A binder for this site on the DUF6455 domain-containing protein from Rhodobacterales had to meet two kinds of chemistry at once. The mostly helical surface placed hydrophobic side chains, which favor burial, beside charged ones, which are costly to remove from water without a partner. The binder was a nanobody (VHH), altered by script-chosen substitutions, each tried on the current lead. All structures and binding effects described here, however plausible, were computed rather than measured.

Target sequence: MSDRETLRRHAGLVDKMATTLGVDLQEVAIEGSLRFDEISDAVLRCAECPNPGHCEAFLARYPAASKAPEYCRNTELLSRLIP

Starting nanobody: EVQLVESGGGLVQPGGSLRLSCAASGRSISYLDTAWYRQAPGKGRELVAGITDLDIILYADSVKGRFTISRDNAKNTLYLQMNSLRPEDTAVYYCVAVSKYLTPYGPYTFDRTEYWGQGTLVTVSS

Predicted complex (target, then binder):
Amino acid sequence: MSDRETLRRHAGLVDKMATTLGVDLQEVAIEGSLRFDEISDAVLRCAECPNPGHCEAFLARYPAASKAPEYCRNTELLSRLIP
Amino acid sequence: EVQLVESGGGLVQPGGSLRLSCAASGRSISYLDTAWYRQAPGKGRELVAGITDLDIILYADSVKGRFTISRDNAKNTLYLQMNSLRPEDTAVYYCVAVSKYLTPYGPYTFDRTEYWGQGTLVTVSS
């Protein structure tokens, strides 16, 4: 139960980080640029983030950015999807 | 390990409805990323709708508002309710499940196995 709540929180962070970089994860999954099951991969990586406090502050401060913070475990995935 | 059996396809007139079922065995569907794909004649397979093991739901734009993906964990079954069917919905519909596990070769590296059903034909025609 607490693990599911943690995963839901991090699903929100992944979505917000992607949006900040100009990526709509649901749209790219439908288009085929992202496998539908890679969304849950991203959430699982985010749940293991070493610095969630900085991530939340970054997202609160910057409504748009060109790249994710260096510690982000989804950097490789998101860089592949950024237009 | 995981077997998927689709049912519910058939011939229906435009505007009609069908409900597809995908009975899973071998593992609980609640631990799998599941989806419906379809393949029209002469075309590639496309994602129609998905529901992940985290209950994140996706729909292709072409089916939003008409199709509803769901699952019943007690029956271990994935569903696709298809309403307001159109001739362009004619395709073989496939149930897909993905099982994932961490590999020993690095943190946050996943192996996955995809399981596909045999497909069920949906024909929308006058």
């Amino acid at each position: 139960m607490s693990d599911r709540e943690t995963l839901r929180r991090h699903a929100g962070l992944v979505d917000k980080m992607a949006t900040t970089l100009g990526v709509d994860l649901q749209e790219v999954a439908i288009e085929g640029s992202l496998r539908f099951d890679e969304i849950s991969d991203a959430v699982l990586r985010c749940a293991e983030c070493p610095n969630p406090g900085h991530c939340e502050a970054f997202l609160a401060r910057y409504p748009a950015a060109s790249k994710a913070p260096e510690y982000c475990r989804n950097t490789e995935l998101l860089s592949r999807l950024i237009p | 390990e995981v077997q998927l059996v689709e049912s519910g396809g058939g011939l229906v007139q435009p505007g009609g409805s069908l409900r597809l079922s995908c009975a899973a065995s071998g593992r609980s569907i609640s631990y799998l990323d599941t989806a419906w794909y379809r393949q029209a004649p002469g075309k590639g397979r496309e994602l129609v709708a998905g529901i992940t093991d985290l209950d994140i739901i996706l729909y292709a734009d072409s089916v939003k508002g008409r199709f509803t993906i769901s699952r019943d964990n007690a029956k271990n079954t994935l569903y696709l309710q298809m309403n307001s069917l159109r001739p362009e919905d004619t395709a073989v519909y496939y149930c897909v499940a993905v099982s994932k596990y961490l590999t020993p070769y690095g943190p946050y590296t996943f192996d996955r196995t995809e399981y596909w059903g045999q497909g069920t034909l949906v024909t929308v025609s006058s």

Residues were numbered sequentially along each chain, without an antibody numbering scheme.

The first design carried K100F in CDR3. The binder's Lys100 had formed a salt bridge with target Asp41 and hydrogen bonds to target Ser40 and the Asp37 backbone. The variant was expected to be a much weaker binder. It could not be placed reliably on the target, probably because a phenyl ring supplies neither the charge nor the hydrogen bond donors that suit this cluster of oxygens.

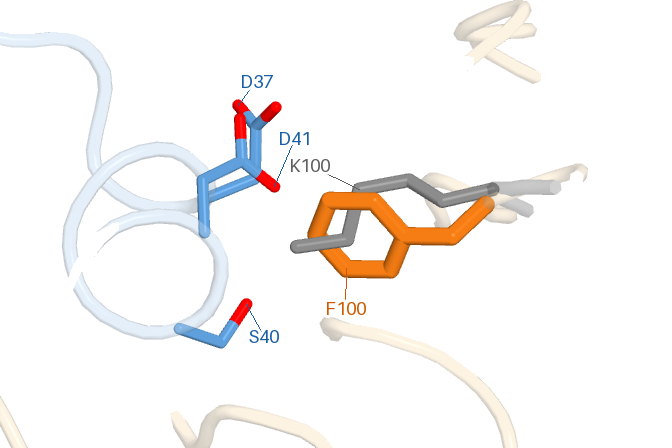
K100F laid onto the earlier pose, with the old side chain gray, the new one orange, and target Asp37, Ser40 and Asp41 blue. The close-ups each come from a single predicted structure, whose polar contacts are dashed; the text counts only contacts that most of the models share.

R112Y replaced a CDR3 arginine that paired with target Asp37 and Asp41 while lying near the like charge of target Arg35. A much weaker binder was predicted, with no dependable structure. Lost salt bridges may have contributed, but so may the difficulty of fitting a rigid aromatic ring among charged groups.

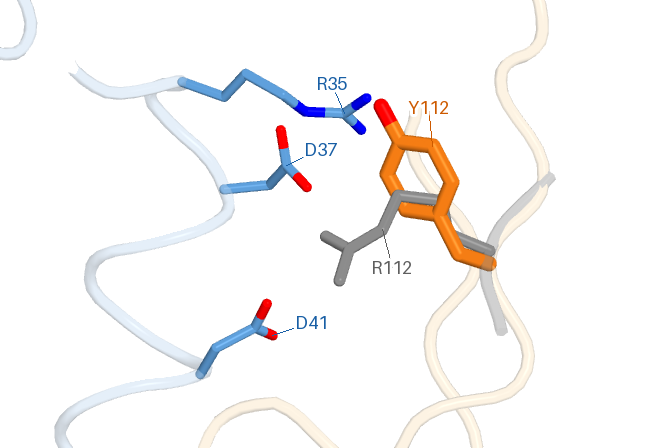
R112Y laid onto the earlier pose, beside target Arg35, Asp37 and Asp41.

In CDR1, D33L changed an aspartate that touched target Phe36, hydrogen bonded to target Ser40 and pressed against the similarly charged target Asp37. This design was expected to bind far more weakly, and its contacts were uncertain. Although leucine removed the repulsion, it was perhaps too bulky or too nonpolar for this spot.

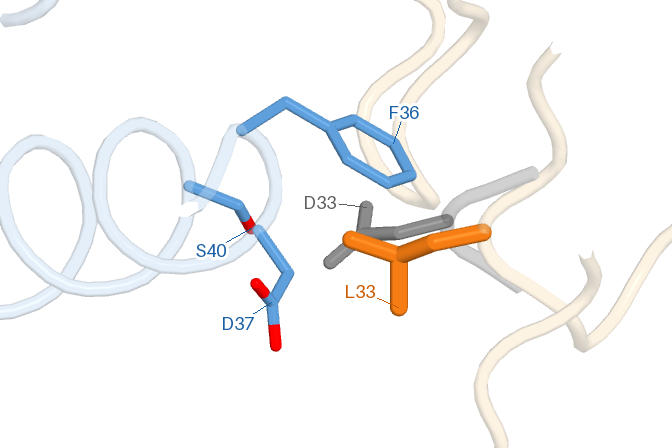
D33L with target Phe36, Asp37 and Ser40.

A35W+I57Y altered a CDR1 alanine resting against target Phe36 and a CDR2 isoleucine that grazed target Gln26. The expected result was a much weaker binder. No clear binding geometry emerged. Tryptophan plausibly overfilled the space beside target Phe36, though the substitutions were not tested apart.

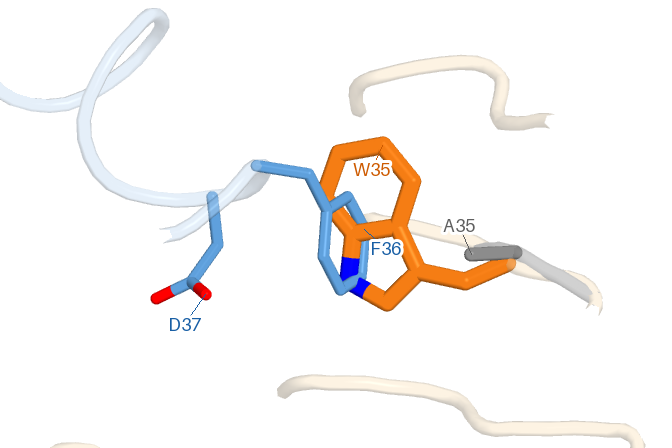
A35W laid onto the earlier pose, near target Phe36 and Asp37.

Both substitutions in L54Q+I56F fell in CDR2. Binder Leu54 had lain against target Leu7, Ser40 and Val43, while binder Ile56 skimmed target Ala11, Gln26, Ile39 and Val43. The pair was expected to give a weaker binder. Its placement was unsettled, and either added polarity or added bulk could have disturbed this largely hydrophobic contact.

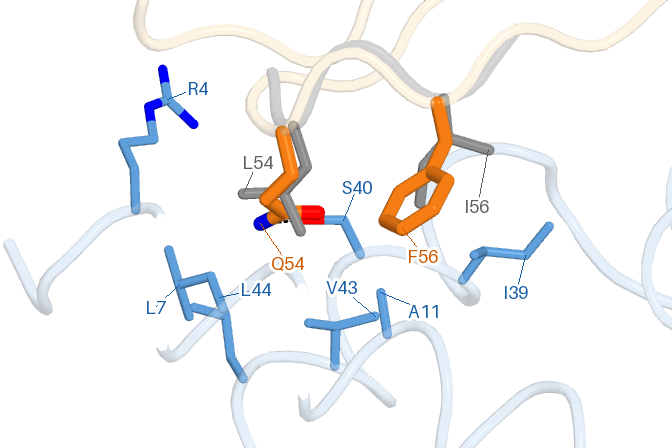
L54Q+I56F with target residues including Leu7, Ile39, Ser40 and Val43.

L58M+K100Y changed the CDR2 leucine that met target Gln26, Phe36 and Ile39, along with the lysine that engaged target Asp37, Ser40 and Asp41. Predicted binding was far weaker, and the model offered no trustworthy contacts. The resemblance to K100F suggested that trading lysine for a ring was enough to explain this, leaving the effect of methionine unknown.

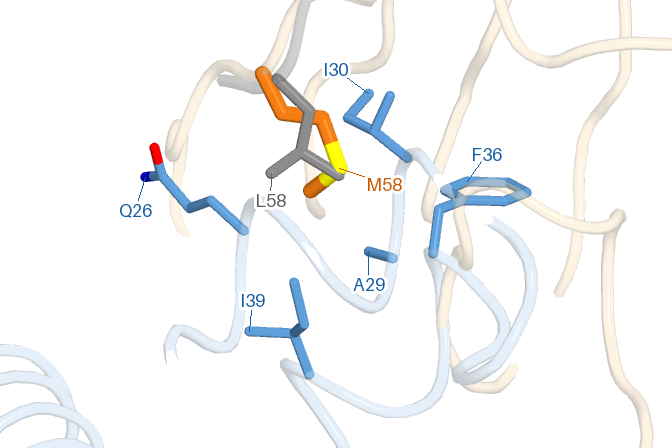
L58M laid onto the earlier pose, near target Gln26, Ile30, Phe36 and Ile39.

With L54E+F110R, charges replaced the leucine beside target Leu7, Ser40 and Val43 and the CDR3 phenylalanine lying on target Asp41 and Leu44. This was expected to be a much weaker binder. Its orientation was unresolved, but either substitution could have imposed the cost of burying a charge against nonpolar atoms.

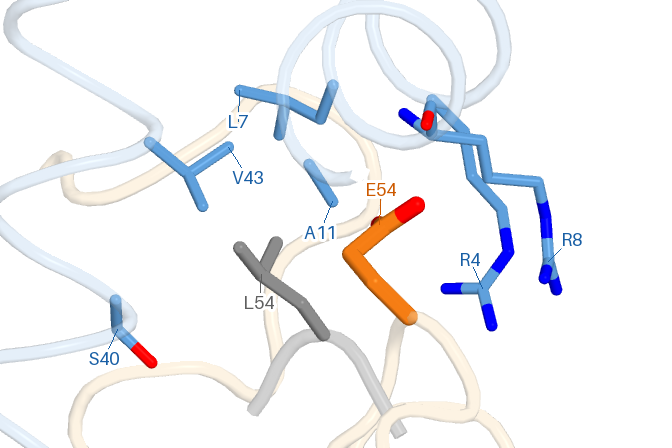
L54E with target residues including Arg4, Leu7, Ser40 and Val43.

D33S returned to the CDR1 aspartate next to target Phe36, Asp37 and Ser40. The design was expected to be a stronger binder and became the current lead. Serine still touched target Phe36 and Asp37 but made no hydrogen bond to target Ser40, which also lost its bond to binder Lys100 and took binder Thr52 and Asp53 as partners instead. Binder Thr52 settled against target Phe36, and CDR2 gave up contacts with target Arg4 and Leu7. Since leucine had also removed the charge, the likely benefit was relief of repulsion by a side chain that stayed small and polar.

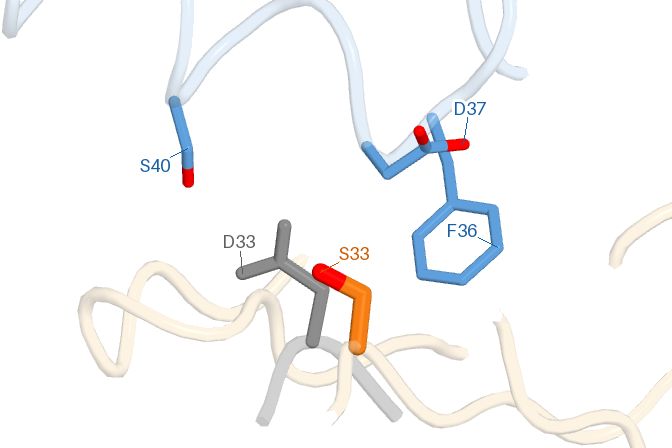
D33S with target Phe36, Asp37 and Ser40.

On this background, L54Y+E114W replaced the leucine now touching target Ser40, Val43 and Leu44, and a CDR3 glutamate that formed a salt bridge with target Arg35. The prediction was for a much weaker binder, without a credible bound arrangement. Crowding in CDR2, loss of the ion pair, or both could have been responsible.

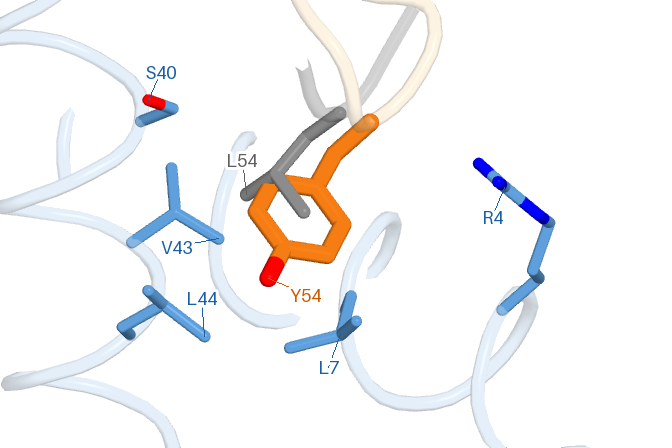
L54Y with target residues including Ser40, Val43 and Leu44.

G50A+R112S involved a CDR2 glycine just within reach of target Phe36 and the arginine that leaned on target Arg35 while bridging to Asp37 and Asp41. Binding was expected to be about the same, so neither substitution was kept. Binder Ala50 rested on target Phe36, binder Ser112 hydrogen bonded to target Arg35, and binder Lys100 gained a salt bridge to target Asp37 while nearing Arg35. These adjustments may have offset the missing arginine. Its salt bridges appeared replaceable here, suggesting that the tyrosine itself had been part of the trouble in R112Y.

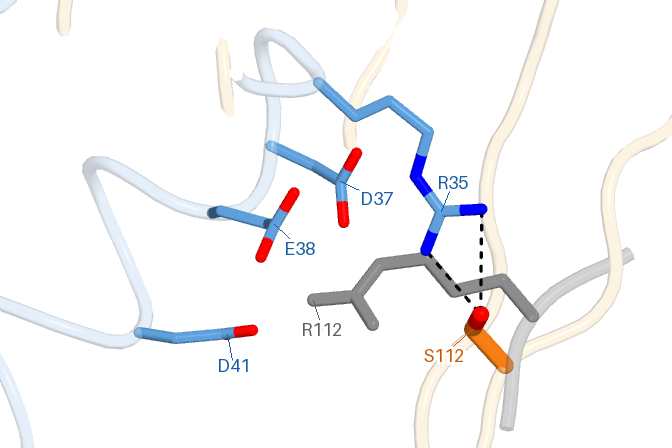
R112S with target Arg35, Asp37, Glu38 and Asp41.

Y31T+L58I changed a CDR1 tyrosine with no lasting target contact and the leucine over target Gln26, Phe36 and Ile39. It was expected to be neither a stronger nor a weaker binder, and the current lead stayed. Binder Thr31 remained uninvolved, while Ile58 kept target Phe36 and Ile39 and traded Gln26 for Ile30. Binder Arg112 no longer leaned on target Arg35. One aliphatic isomer apparently served about as well as the other.

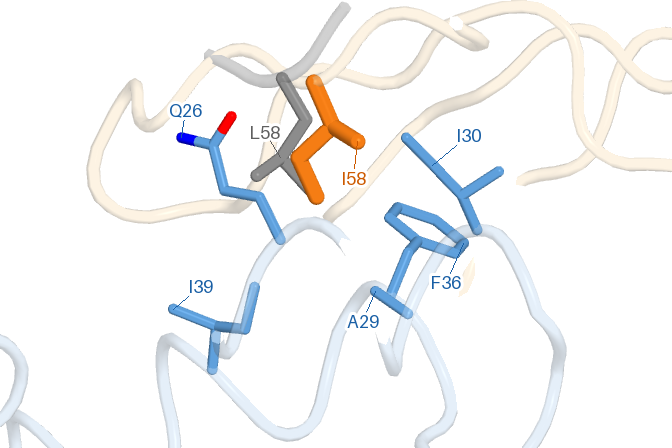
L58I with target Gln26, Ala29, Ile30, Phe36 and Ile39.

Y59M replaced a CDR2 tyrosine that only brushed target Ile30. Predicted binding was essentially unchanged, and the substitution was dropped. Methionine made glancing contact with target Gln26 and Ile30, and binder Thr52 slipped off target Phe36. The position seemed too peripheral to matter much.

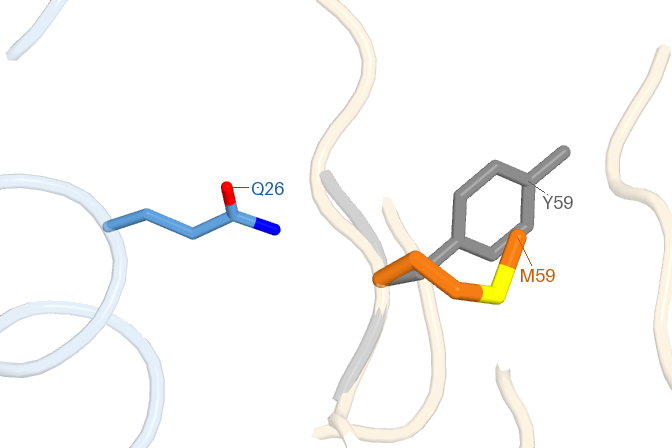
Y59M with target Gln26.

L58I+E114G combined the isomer swap beside target Gln26, Phe36 and Ile39 with replacement of the glutamate paired to target Arg35. A far weaker binder was expected, and no reliable complex was obtained. Because L58I had been tolerated earlier, suspicion fell on glycine, which removed the salt bridge and may have loosened CDR3.

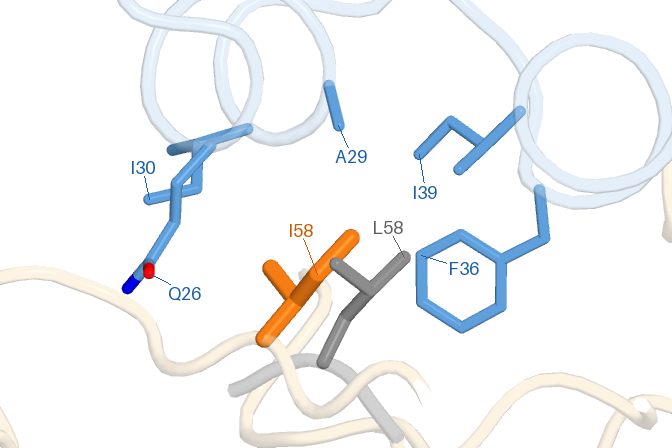
L58I beside target Gln26, Ala29, Ile30, Phe36 and Ile39.

In T109R+E114D, the substitutions fell on a CDR3 threonine with no persistent target contact and on the same glutamate, which lay along target Arg35. The design was expected to be a stronger binder, and both were carried forward. Binder Asp114 kept the salt bridge without the accompanying packing, while Arg109 just reached target Glu76. A shorter acid may have held the ion pair with less loss of freedom, or the arginine may have added attraction; their shares could not be separated.

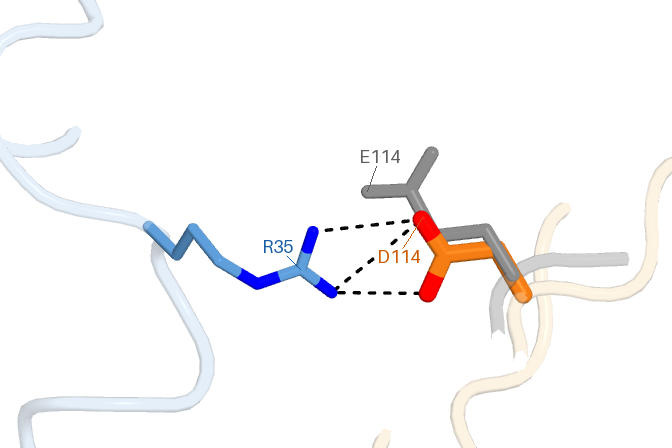
E114D with target Arg35.

G106A+Y108L, also in CDR3, changed a glycine that made no stable target contact and a tyrosine that covered target Leu44, Arg45 and Glu48, hydrogen bonding to the last. A stronger binder was predicted, and this became the current lead. Binder Ala106 stayed clear of the target, Leu108 retained only the packing against target Arg45 and Glu48, and the binder's framework Tyr37 regained contact with target Phe36. These contacts did not readily explain the gain, although alanine may have stiffened the loop.

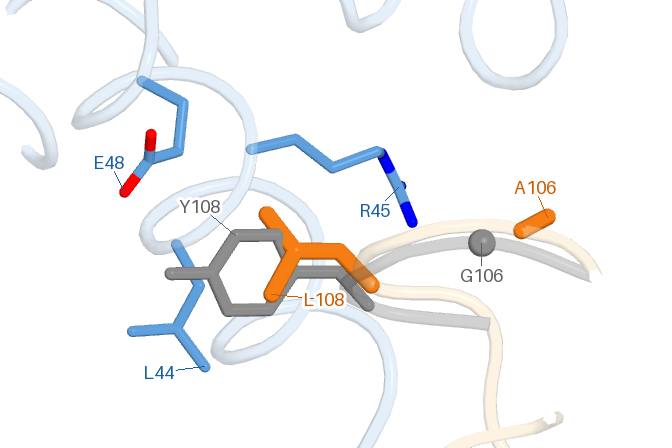
G106A+Y108L with target Leu44, Arg45 and Glu48.

T52M+L54S altered the CDR2 threonine against target Phe36 and the leucine against target Ser40, Val43 and Leu44. It was expected to be a much weaker binder and was set aside. With no secure model of the complex, lost hydrophobic cover from serine and crowding from methionine both remained possible causes.

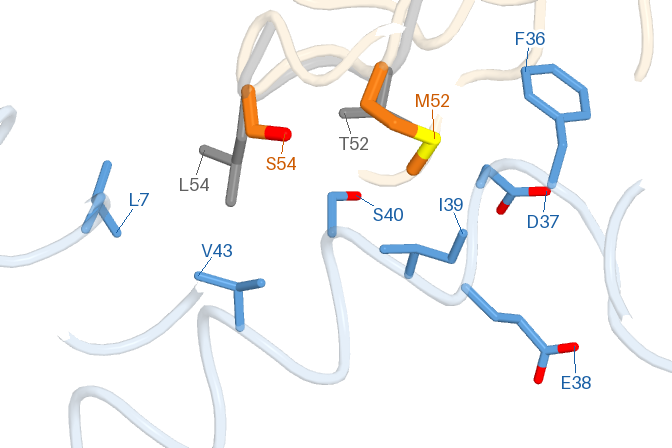
T52M+L54S laid onto the earlier pose, near target residues including Phe36, Ser40 and Val43.

The best design overall was therefore D33S+G106A+Y108L+T109R+E114D, expected to be a much stronger binder than the starting nanobody. Its interface was modelled with moderate confidence and included a salt bridge from binder Arg109 to target Glu76.

Final nanobody: EVQLVESGGGLVQPGGSLRLSCAASGRSISYLSTAWYRQAPGKGRELVAGITDLDIILYADSVKGRFTISRDNAKNTLYLQMNSLRPEDTAVYYCVAVSKYLTPYAPLRFDRTDYWGQGTLVTVSS

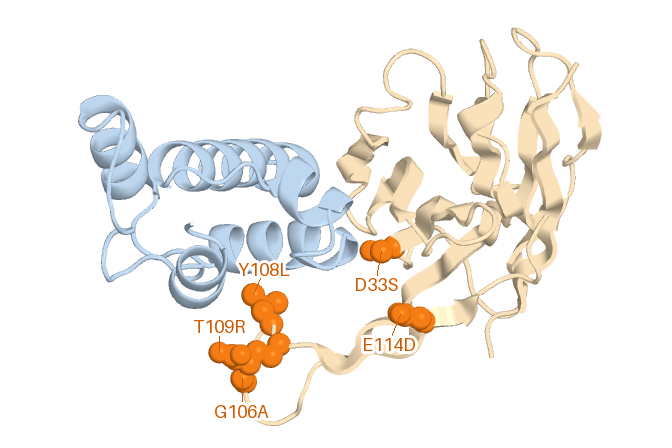
The final complex, with the target pale blue, the binder pale orange and side chains that differ from the start as orange spheres.

Taken together, the predictions favored a binder that surrounded target Phe36 and neighboring Ile30 and Ile39 with a closely fitted, mostly nonpolar surface, supplied by binder Ala35, Tyr37, Leu47, Thr52, Ala60, Val98 and leucine or isoleucine at 58. Binder Leu54 and Phe110 extended that cover to target Val43 and Leu44. Every design that replaced Leu54 fared worse, though each carried a second substitution.

Among the polar contacts, the predictions favored a small, neutral, polar residue at binder position 33 beside target Asp37, lysine at 100 for target Asp41, and an acid at 114 for target Arg35. Binder position 112 accepted arginine or, alongside G50A, serine. The binder's Arg109 with Asp114, and Ala106 with Leu108, were supported only as pairs. The choices to avoid were leucine at 33 and aromatic rings at 100 or 112, and, less certainly, bulk at 35, charge at 54 or 110, and loss of the acid at 114.